User: The target is Cupin: MHGTIDVSQAAAEELEKARTSPHGRSARALLHDGHLRHTLLAILDGEVLGDHLKPPAATLHVLSGTFVVRSDGPDLRLDAGQLAVLPGPRHDVTADGDSTGILTTLAD
The starting antibody Fv is: VH: QITLKESGPTLVKPTQTLTLTCTFSGFSLSIFGVGISWIRQPPGKALEWLALINGYGSKENNPSLKSRLTVTKDTSKNQVVLTMTNMDPVDTATYYCARFDQFTAFDYWGQGTLVTVSS VL: DIQMTQSPSSLSTSVGDRVTITCRASQGIHKLLAWYQQKPGKAPKLLIYEASTLQSGVASRFSGSGSGTDFTFTISSLQPEDVATYFCQQKLRFPYTFGQGTKLEIK

The predicted pose of the binder on its target:
Amino acid sequence: MHGTIDVSQAAAEELEKARTSPHGRSARALLHDGHLRHTLLAILDGEVLGDHLKPPAATLHVLSGTFVVRSDGPDLRLDAGQLAVLPGPRHDVTADGDSTGILTTLAD
Amino acid sequence: QITLKESGPTLVKPTQTLTLTCTFSGFSLSIFGVGISWIRQPPGKALEWLALINGYGSKENNPSLKSRLTVTKDTSKNQVVLTMTNMDPVDTATYYCARFDQFTAFDYWGQGTLVTVSS
Amino acid sequence: DIQMTQSPSSLSTSVGDRVTITCRASQGIHKLLAWYQQKPGKAPKLLIYEASTLQSGVASRFSGSGSGTDFTFTISSLQPEDVATYFCQQKLRFPYTFGQGTKLEIK
Repeated sequence: MHGTIDVSQAAAEELEKARTSPHGRSARALLHDGHLRHTLLAILDGEVLGDHLKPPAATLHVLSGTFVVRSDGPDLRLDAGQLAVLPGPRHDVTADGDSTGILTTLAD
Repeated sequence: QITLKESGPTLVKPTQTLTLTCTFSGFSLSIFGVGISWIRQPPGKALEWLALINGYGSKENNPSLKSRLTVTKDTSKNQVVLTMTNMDPVDTATYYCARFDQFTAFDYWGQGTLVTVSS
Repeated sequence: DIQMTQSPSSLSTSVGDRVTITCRASQGIHKLLAWYQQKPGKAPKLLIYEASTLQSGVASRFSGSGSGTDFTFTISSLQPEDVATYFCQQKLRFPYTFGQGTKLEIK
């Protein structure tokens, strides 16, 4: 419980889980600290997470590949190294190339 | 083991407000991609999705019923509450609460509760 | 809203027969489609998600295929306990929508 997280290693592992998944997607909780949540997300090229609700506070930081986030407004394209507040009140997410990122949220 | 159960009145008069409670156990709403939905089914008819709430308190109502629906949660009690205003006989249906999982679908359902709207 | 249209509306066939039900979405939904079974007086039960993946504990005689707008649900050999109504459902866009159902009966 006291170690640090190797994000690069976790991303590689989660991509491998996505590759062996029939869905081409995988997610894992990285850290819980009180209300703060970090979730690692891996989505293979062309795969889609359909509409889901934006948490009241949520950002996506792209580690590799590209995520395209669609909502009622303009599409949000996030490349590796980019960080943004996710659009609301709902969005879907598509990967352009095999992609990984960290979703940071505040839980109730 | 994951369970969900609907509770509330089974008979409501037209114009009254319906309040239904979903009590769930065996999972946490804080899991990524997990939420609770309300879904109804009029006798002999198709399922109609009403609303979704997730562990972060984010909500979405079916636009066809948007102004009539309020969904709330009480995380300490593992409960989700649906409030539906101005009930009408056409709203007679079995009302279900179901767990939504972003990676699968509606994977666990309550048994449902029949709500009859009648004078 | 994405409309889901099933065919046929009802079907009566014999034990051991192969059953095929189709579902069409009014726009592309990738593979974001689920199939449910509902027996009389019961809640729906998830059988298949992501168009083709069996839910845990579901018999292997059930299968699904398709992507985009056209999807197929198959029972390879109908059993007496499979008498039910079957629904497809899309999860690409809110509001989530269900097909009108296919009522399956045994002759």

All structures and binding effects here are predicted by computation, not measured in a laboratory.

Numbering each chain sequentially, would VH E60K likely compromise the binder's hold on the target?

Model: Yes, the predicted hold weakens. VH E60 lies against target L53 and forms a salt bridge with target R90, whereas the lysine variant has no reliable bound structure. Facing the arginine with another positive charge probably turns attraction into repulsion. The starting design remains the template, the best so far.

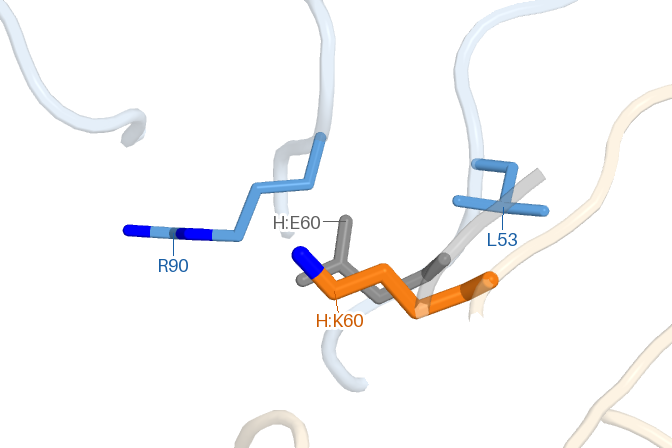
VH E60K is shown with the old side chain gray, the new one orange, and target L53 and R90 blue. Here and below, any dashes link polar atoms that lie close in one sampled model; the text counts only contacts that most of the models share.

User: What would you expect if VH Q102Y were applied?

Model: Expect weaker binding. VH Q102, in CDR-H3, hydrogen-bonds to the backbone of target G50 and rests against target H52. With tyrosine, the binding arrangement is uncertain; the rigid ring may fit poorly where a flexible amide reaches the backbone. The template keeps glutamine.

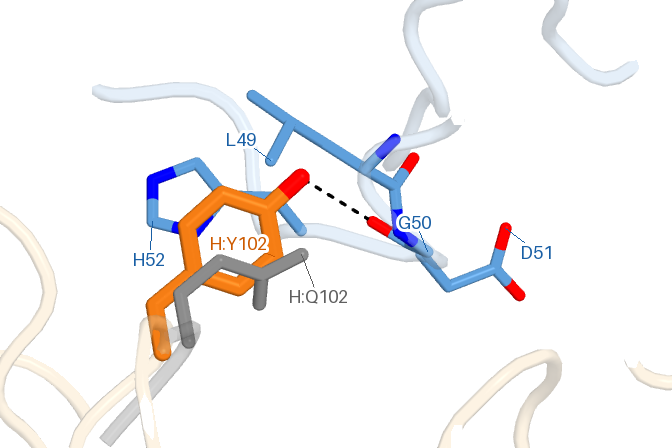
VH Q102Y is shown with target L49, G50, D51 and H52.

User: How does VH Y56V look for binding?

Model: Promising: predicted binding improves. VH Y56, in CDR-H2, contacts target P55, P56, T105, L106 and A107 and hydrogen-bonds to T105. Valine keeps only P55 and A107, nonpolar partners that suit it. The reduced contact does not explain the gain, but this variant becomes the template.

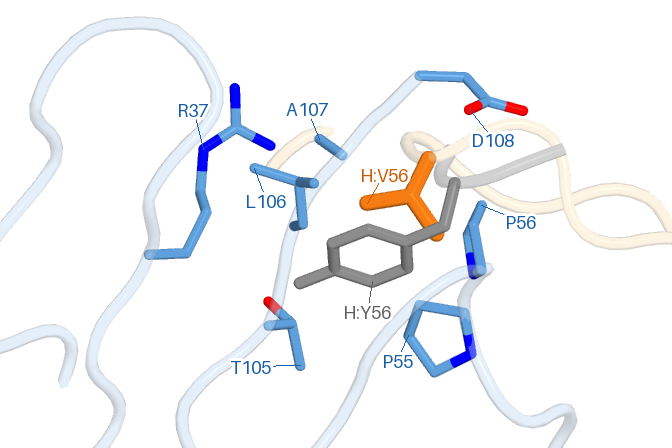
VH Y56V is shown near target P55, P56 and T105 through D108.

User: How's binding affected by VH V56Y + VH Q102E?

Model: Negatively, in the prediction. Tyrosine regains target P56 and T105, though without its hydrogen bond. VH Q102, which in this template touches target L49 and bonds to the G50 backbone, gives way to a glutamate resting against target H52. Glutamate lacks the amide's hydrogen-bond donor, which may matter, but this trial does not separate the mutations. Neither is kept.

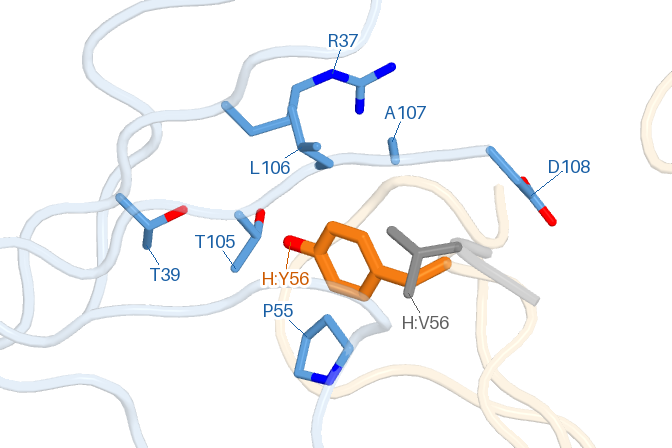
VH V56Y is shown near target P55 and T105 through D108.

User: After VL L32W, how well does this binder bind?

Model: Far less well than before, by prediction. VL L32, in CDR-L1, makes a hydrophobic contact with V48 on a target strand. No dependable complex emerges with tryptophan, perhaps because the indole is too bulky there. Leucine stays.

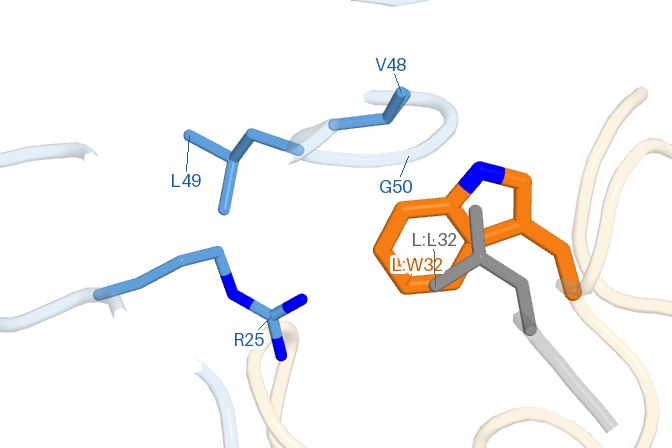
VL L32W is shown with target R25, V48, L49 and G50.

User: Suppose someone swaps in VH E60R. Would that be an upgrade?

Model: No, a large predicted downgrade. It removes the glutamate that touches target L53 and pairs with target R90, and the variant cannot be placed with confidence. Lysine and arginine both fare poorly, which suggests that positive charge is unwelcome here. The template keeps VH E60.

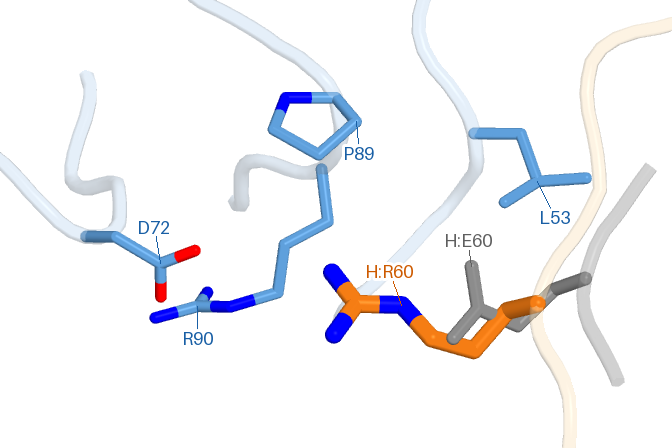
VH E60R is shown with target L53, D72, P89 and R90.

User: Would VL T53H likely compromise the hold?

Model: Unlikely; the modelled hold stays about the same. VL T53, in CDR-L2, touches P22 in a target loop. Histidine keeps that contact and adds a hydrogen bond to the proline's backbone, while VL Y49 also comes against it. These additions bring no clear benefit, so threonine stays.

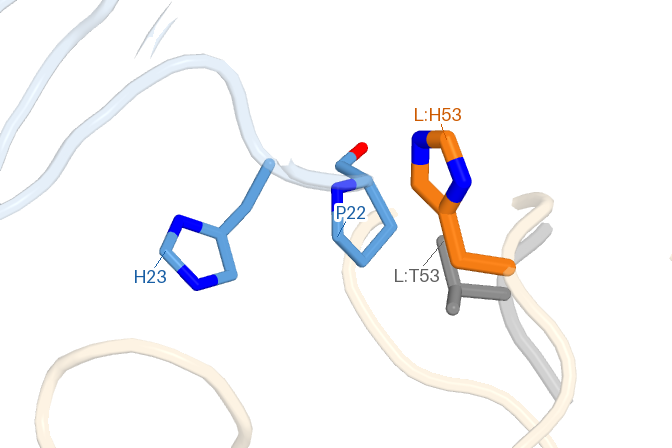
VL T53H is shown beside target P22 and H23.

User: What would you expect from VH S58I?

Model: Expect much weaker binding. VH S58, in CDR-H2, sits against target L53 and hydrogen-bonds to the backbone of target K54. The isoleucine variant has no trustworthy placement. Its side chain lacks the hydroxyl and branches close to the backbone, a combination that may be awkward here. Serine stays.

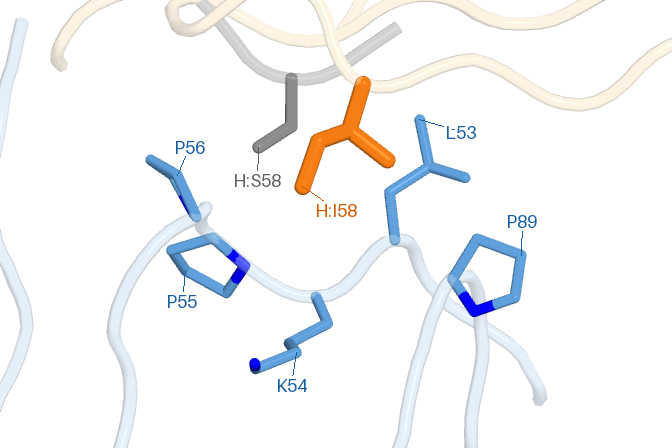
VH S58I is shown with target L53 through P56 and P89.

User: How does VL F94E look?

Model: Poor; computed binding deteriorates sharply. VL F94, in CDR-L3, nestles among target D51, H52, L53 and R90, and its backbone hydrogen-bonds to D51. Glutamate leaves the complex unresolved. It probably sacrifices the ring's broad packing while bringing negative charge near target D51. The template is unchanged.

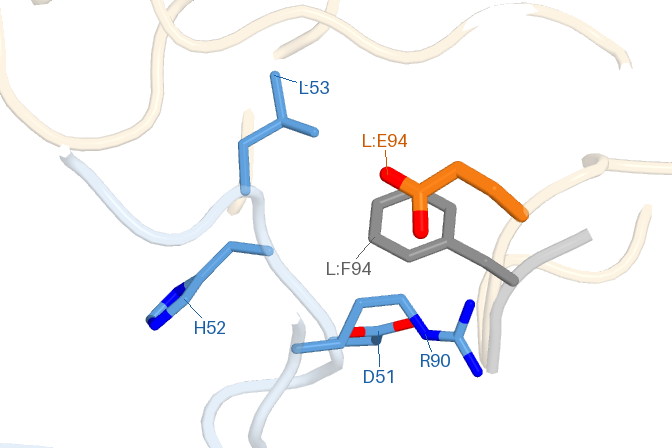
VL F94E is shown with target D51, H52, L53 and R90.

User: How's binding affected by VH V56F?

Model: Negatively, as modelled. Phenylalanine keeps valine's contacts with target P55 and A107 and extends to T105 and L106. As with tyrosine in the starting design, a ring covers more of the target yet fares worse than valine, for reasons the contacts do not reveal. Valine stays.

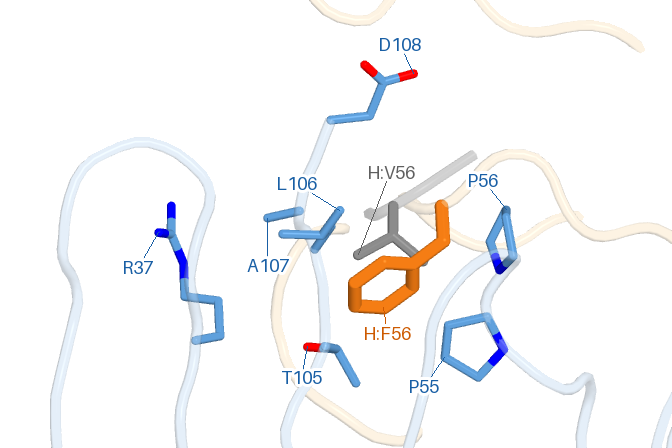
VH V56F is shown near target P55, P56 and T105 through D108.

User: After VL S52M, how well does it bind?

Model: Less well than before, according to the prediction. Neither serine nor methionine makes a consistent target contact from this CDR-L2 position, so the contacts offer no explanation. The mutation is dropped.

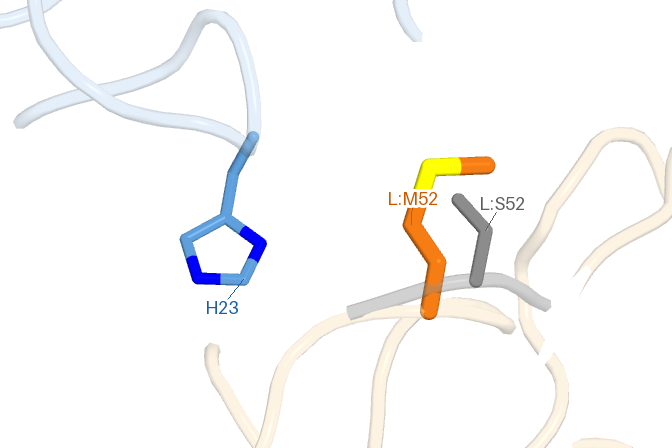
VL S52M is shown with target H23.

User: Would swapping in VH S58F be an upgrade?

Model: No, the prediction is more of a wash. Phenylalanine gives up serine's hydrogen bond and lies against target L53, K54 and P89. Nearby, VH N54 gains packing and a hydrogen bond to the backbone of target L53, and the VH G57 backbone bonds to target D108. Meanwhile, VH E60 and VL F94 lose touch with target L53. Gains and losses may cancel, and size alone seems not to explain the isoleucine result. The template keeps serine.

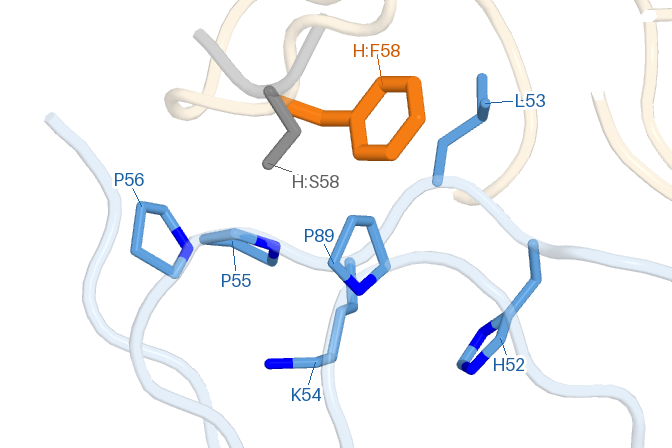
VH S58F is shown with target H52 through P56 and P89.

User: Is VH K59R likely to compromise the hold?

Model: Unlikely; the predicted hold is about the same. Both side chains only graze target L53, and the exchange preserves the positive charge, so there is probably little to disturb. Lysine stays.

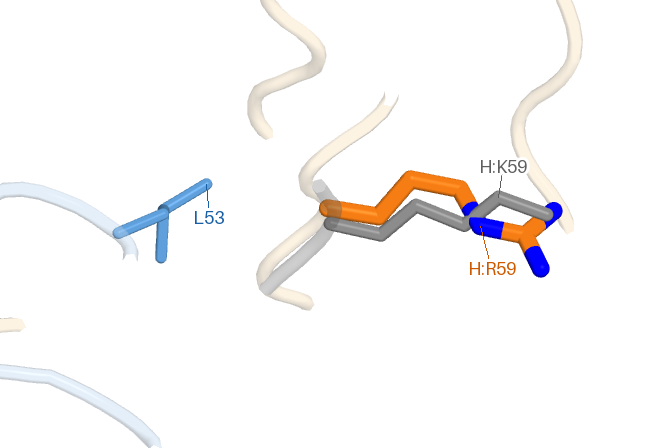
VH K59R is shown near target L53.

User: What would you expect if VH L52Y were applied?

Model: Expect roughly unchanged binding. VH L52 only brushes target L53 in this template, and tyrosine makes fuller contact. VH Q102 gains a hydrogen bond to the backbone of target D51, but VH S58 loses its bond to target K54, possibly an even trade. The mutation is not carried forward.

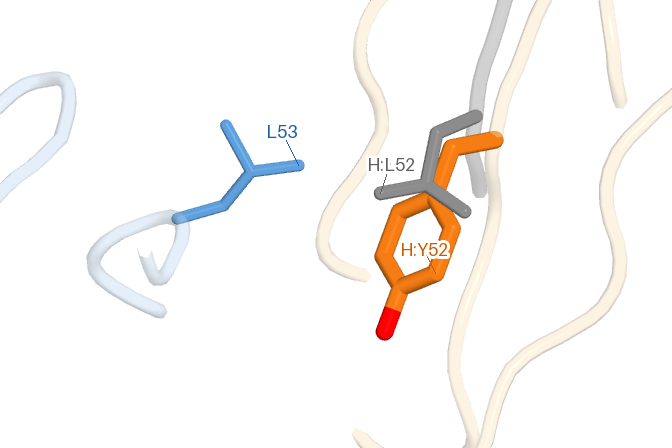
VH L52Y is shown beside target L53.

User: How does VL E50Y look for binding?

Model: Promising: predicted binding improves greatly. VL E50, in CDR-L2, touches target H23 and forms a salt bridge with target R25. Tyrosine instead lies against target H23, R25 and E47, hydrogen-bonding to E47 and the V48 backbone. Elsewhere, VH Q102 gains a hydrogen bond to target H52, VL L32 reaches target G50, and VL K91 no longer sits close to the like charge of target R25. A ring tipped with a hydroxyl apparently suits this mixed-charge patch better than an acid does. This is the new template.

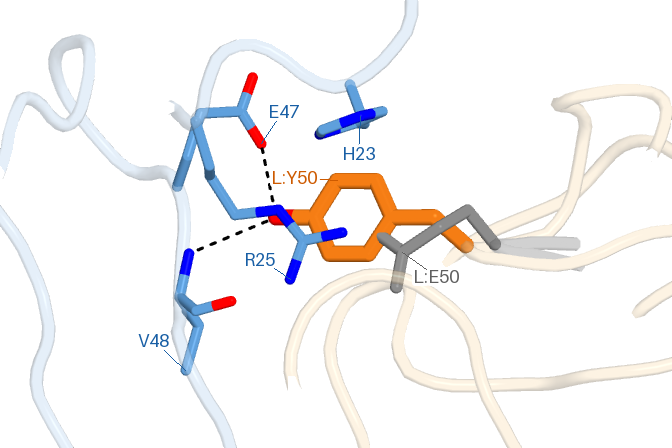
VL E50Y is shown with target H23, R25, E47 and V48.

User: How's binding affected by VH V56Y + VL Y96F?

Model: Positively, as computed. VH Y56 adds target P56, T105 and L106 to valine's contacts and hydrogen-bonds to T105. In CDR-L3, VL F96 lacks the hydroxyl that bonds to the backbone of target D51, and only skims that residue. Neither mutation can take the credit alone, but the earlier advantage of valine suggests that the preference at VH 56 may depend on its surroundings. Both enter the template.

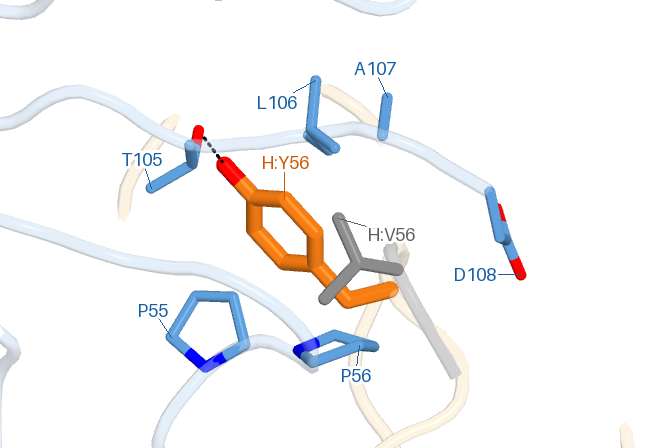
VH V56Y is shown with target P55, P56 and T105 through D108.

User: After VL Y50W, how well does it bind?

Model: It is predicted to bind far less well. Tryptophan still lies against target H23 and R25 but loses tyrosine's hydrogen bonds to target E47 and V48. The salt bridge from VL K31 to target E47 also goes, as do the contacts of VL L32 with target G50 and VL Y49 with target H23. VL K91 is again near target R25. An aromatic ring alone seems insufficient, with tyrosine's hydroxyl and smaller size both plausible advantages. Tyrosine stays.

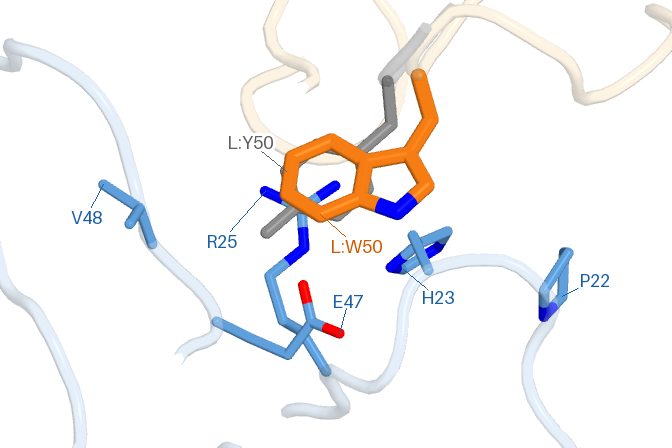
VL Y50W is shown with target P22, H23, R25, E47 and V48.

User: Which design comes out best overall?

Model: The starting design with VL E50Y + VL Y96F, since VH 56 has returned to tyrosine. It is predicted to bind far better than the start, and its interface is modelled with confidence.

Its sequence is: VH: QITLKESGPTLVKPTQTLTLTCTFSGFSLSIFGVGISWIRQPPGKALEWLALINGYGSKENNPSLKSRLTVTKDTSKNQVVLTMTNMDPVDTATYYCARFDQFTAFDYWGQGTLVTVSS VL: DIQMTQSPSSLSTSVGDRVTITCRASQGIHKLLAWYQQKPGKAPKLLIYYASTLQSGVASRFSGSGSGTDFTFTISSLQPEDVATYFCQQKLRFPFTFGQGTKLEIK

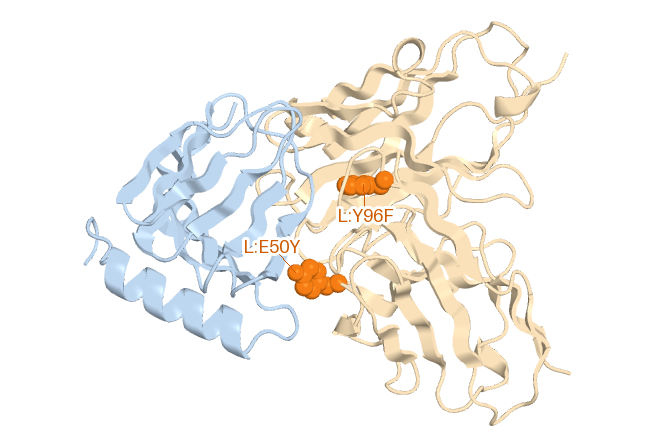
The whole final complex shows the target in pale blue and the binder in pale orange, with side chains that differ from the start as orange spheres.

User: What does this target want from a binder?

Model: The predictions favor packing and hydrogen bonds along target E47 through K54. The clearest preference is tyrosine at VL 50, covering target H23 and R25 while bonding to E47 and V48. They also favor leucine at VL 32 against target V48, phenylalanine at VL 94 by target D51 through L53, glutamine at VH 102 by target G50, and an acid at VH 60 facing target R90.

VH 56 does better with valine in the earlier templates, although the best design has tyrosine alongside VL F96. VH 58 accepts serine or phenylalanine. Aromatic packing from VH F32 and VH F103 around target A27, and salt bridges from VH K73 to target D108 and VL R93 to target D51, also support the modelled interface, though no trial probes them.

The predictions argue against positive charge at VH 60, isoleucine at VH 58, tyrosine at VH 102, tryptophan at VL 32 or VL 50, methionine at VL 52 and glutamate at VL 94. Extra contact alone does not reliably improve predicted binding.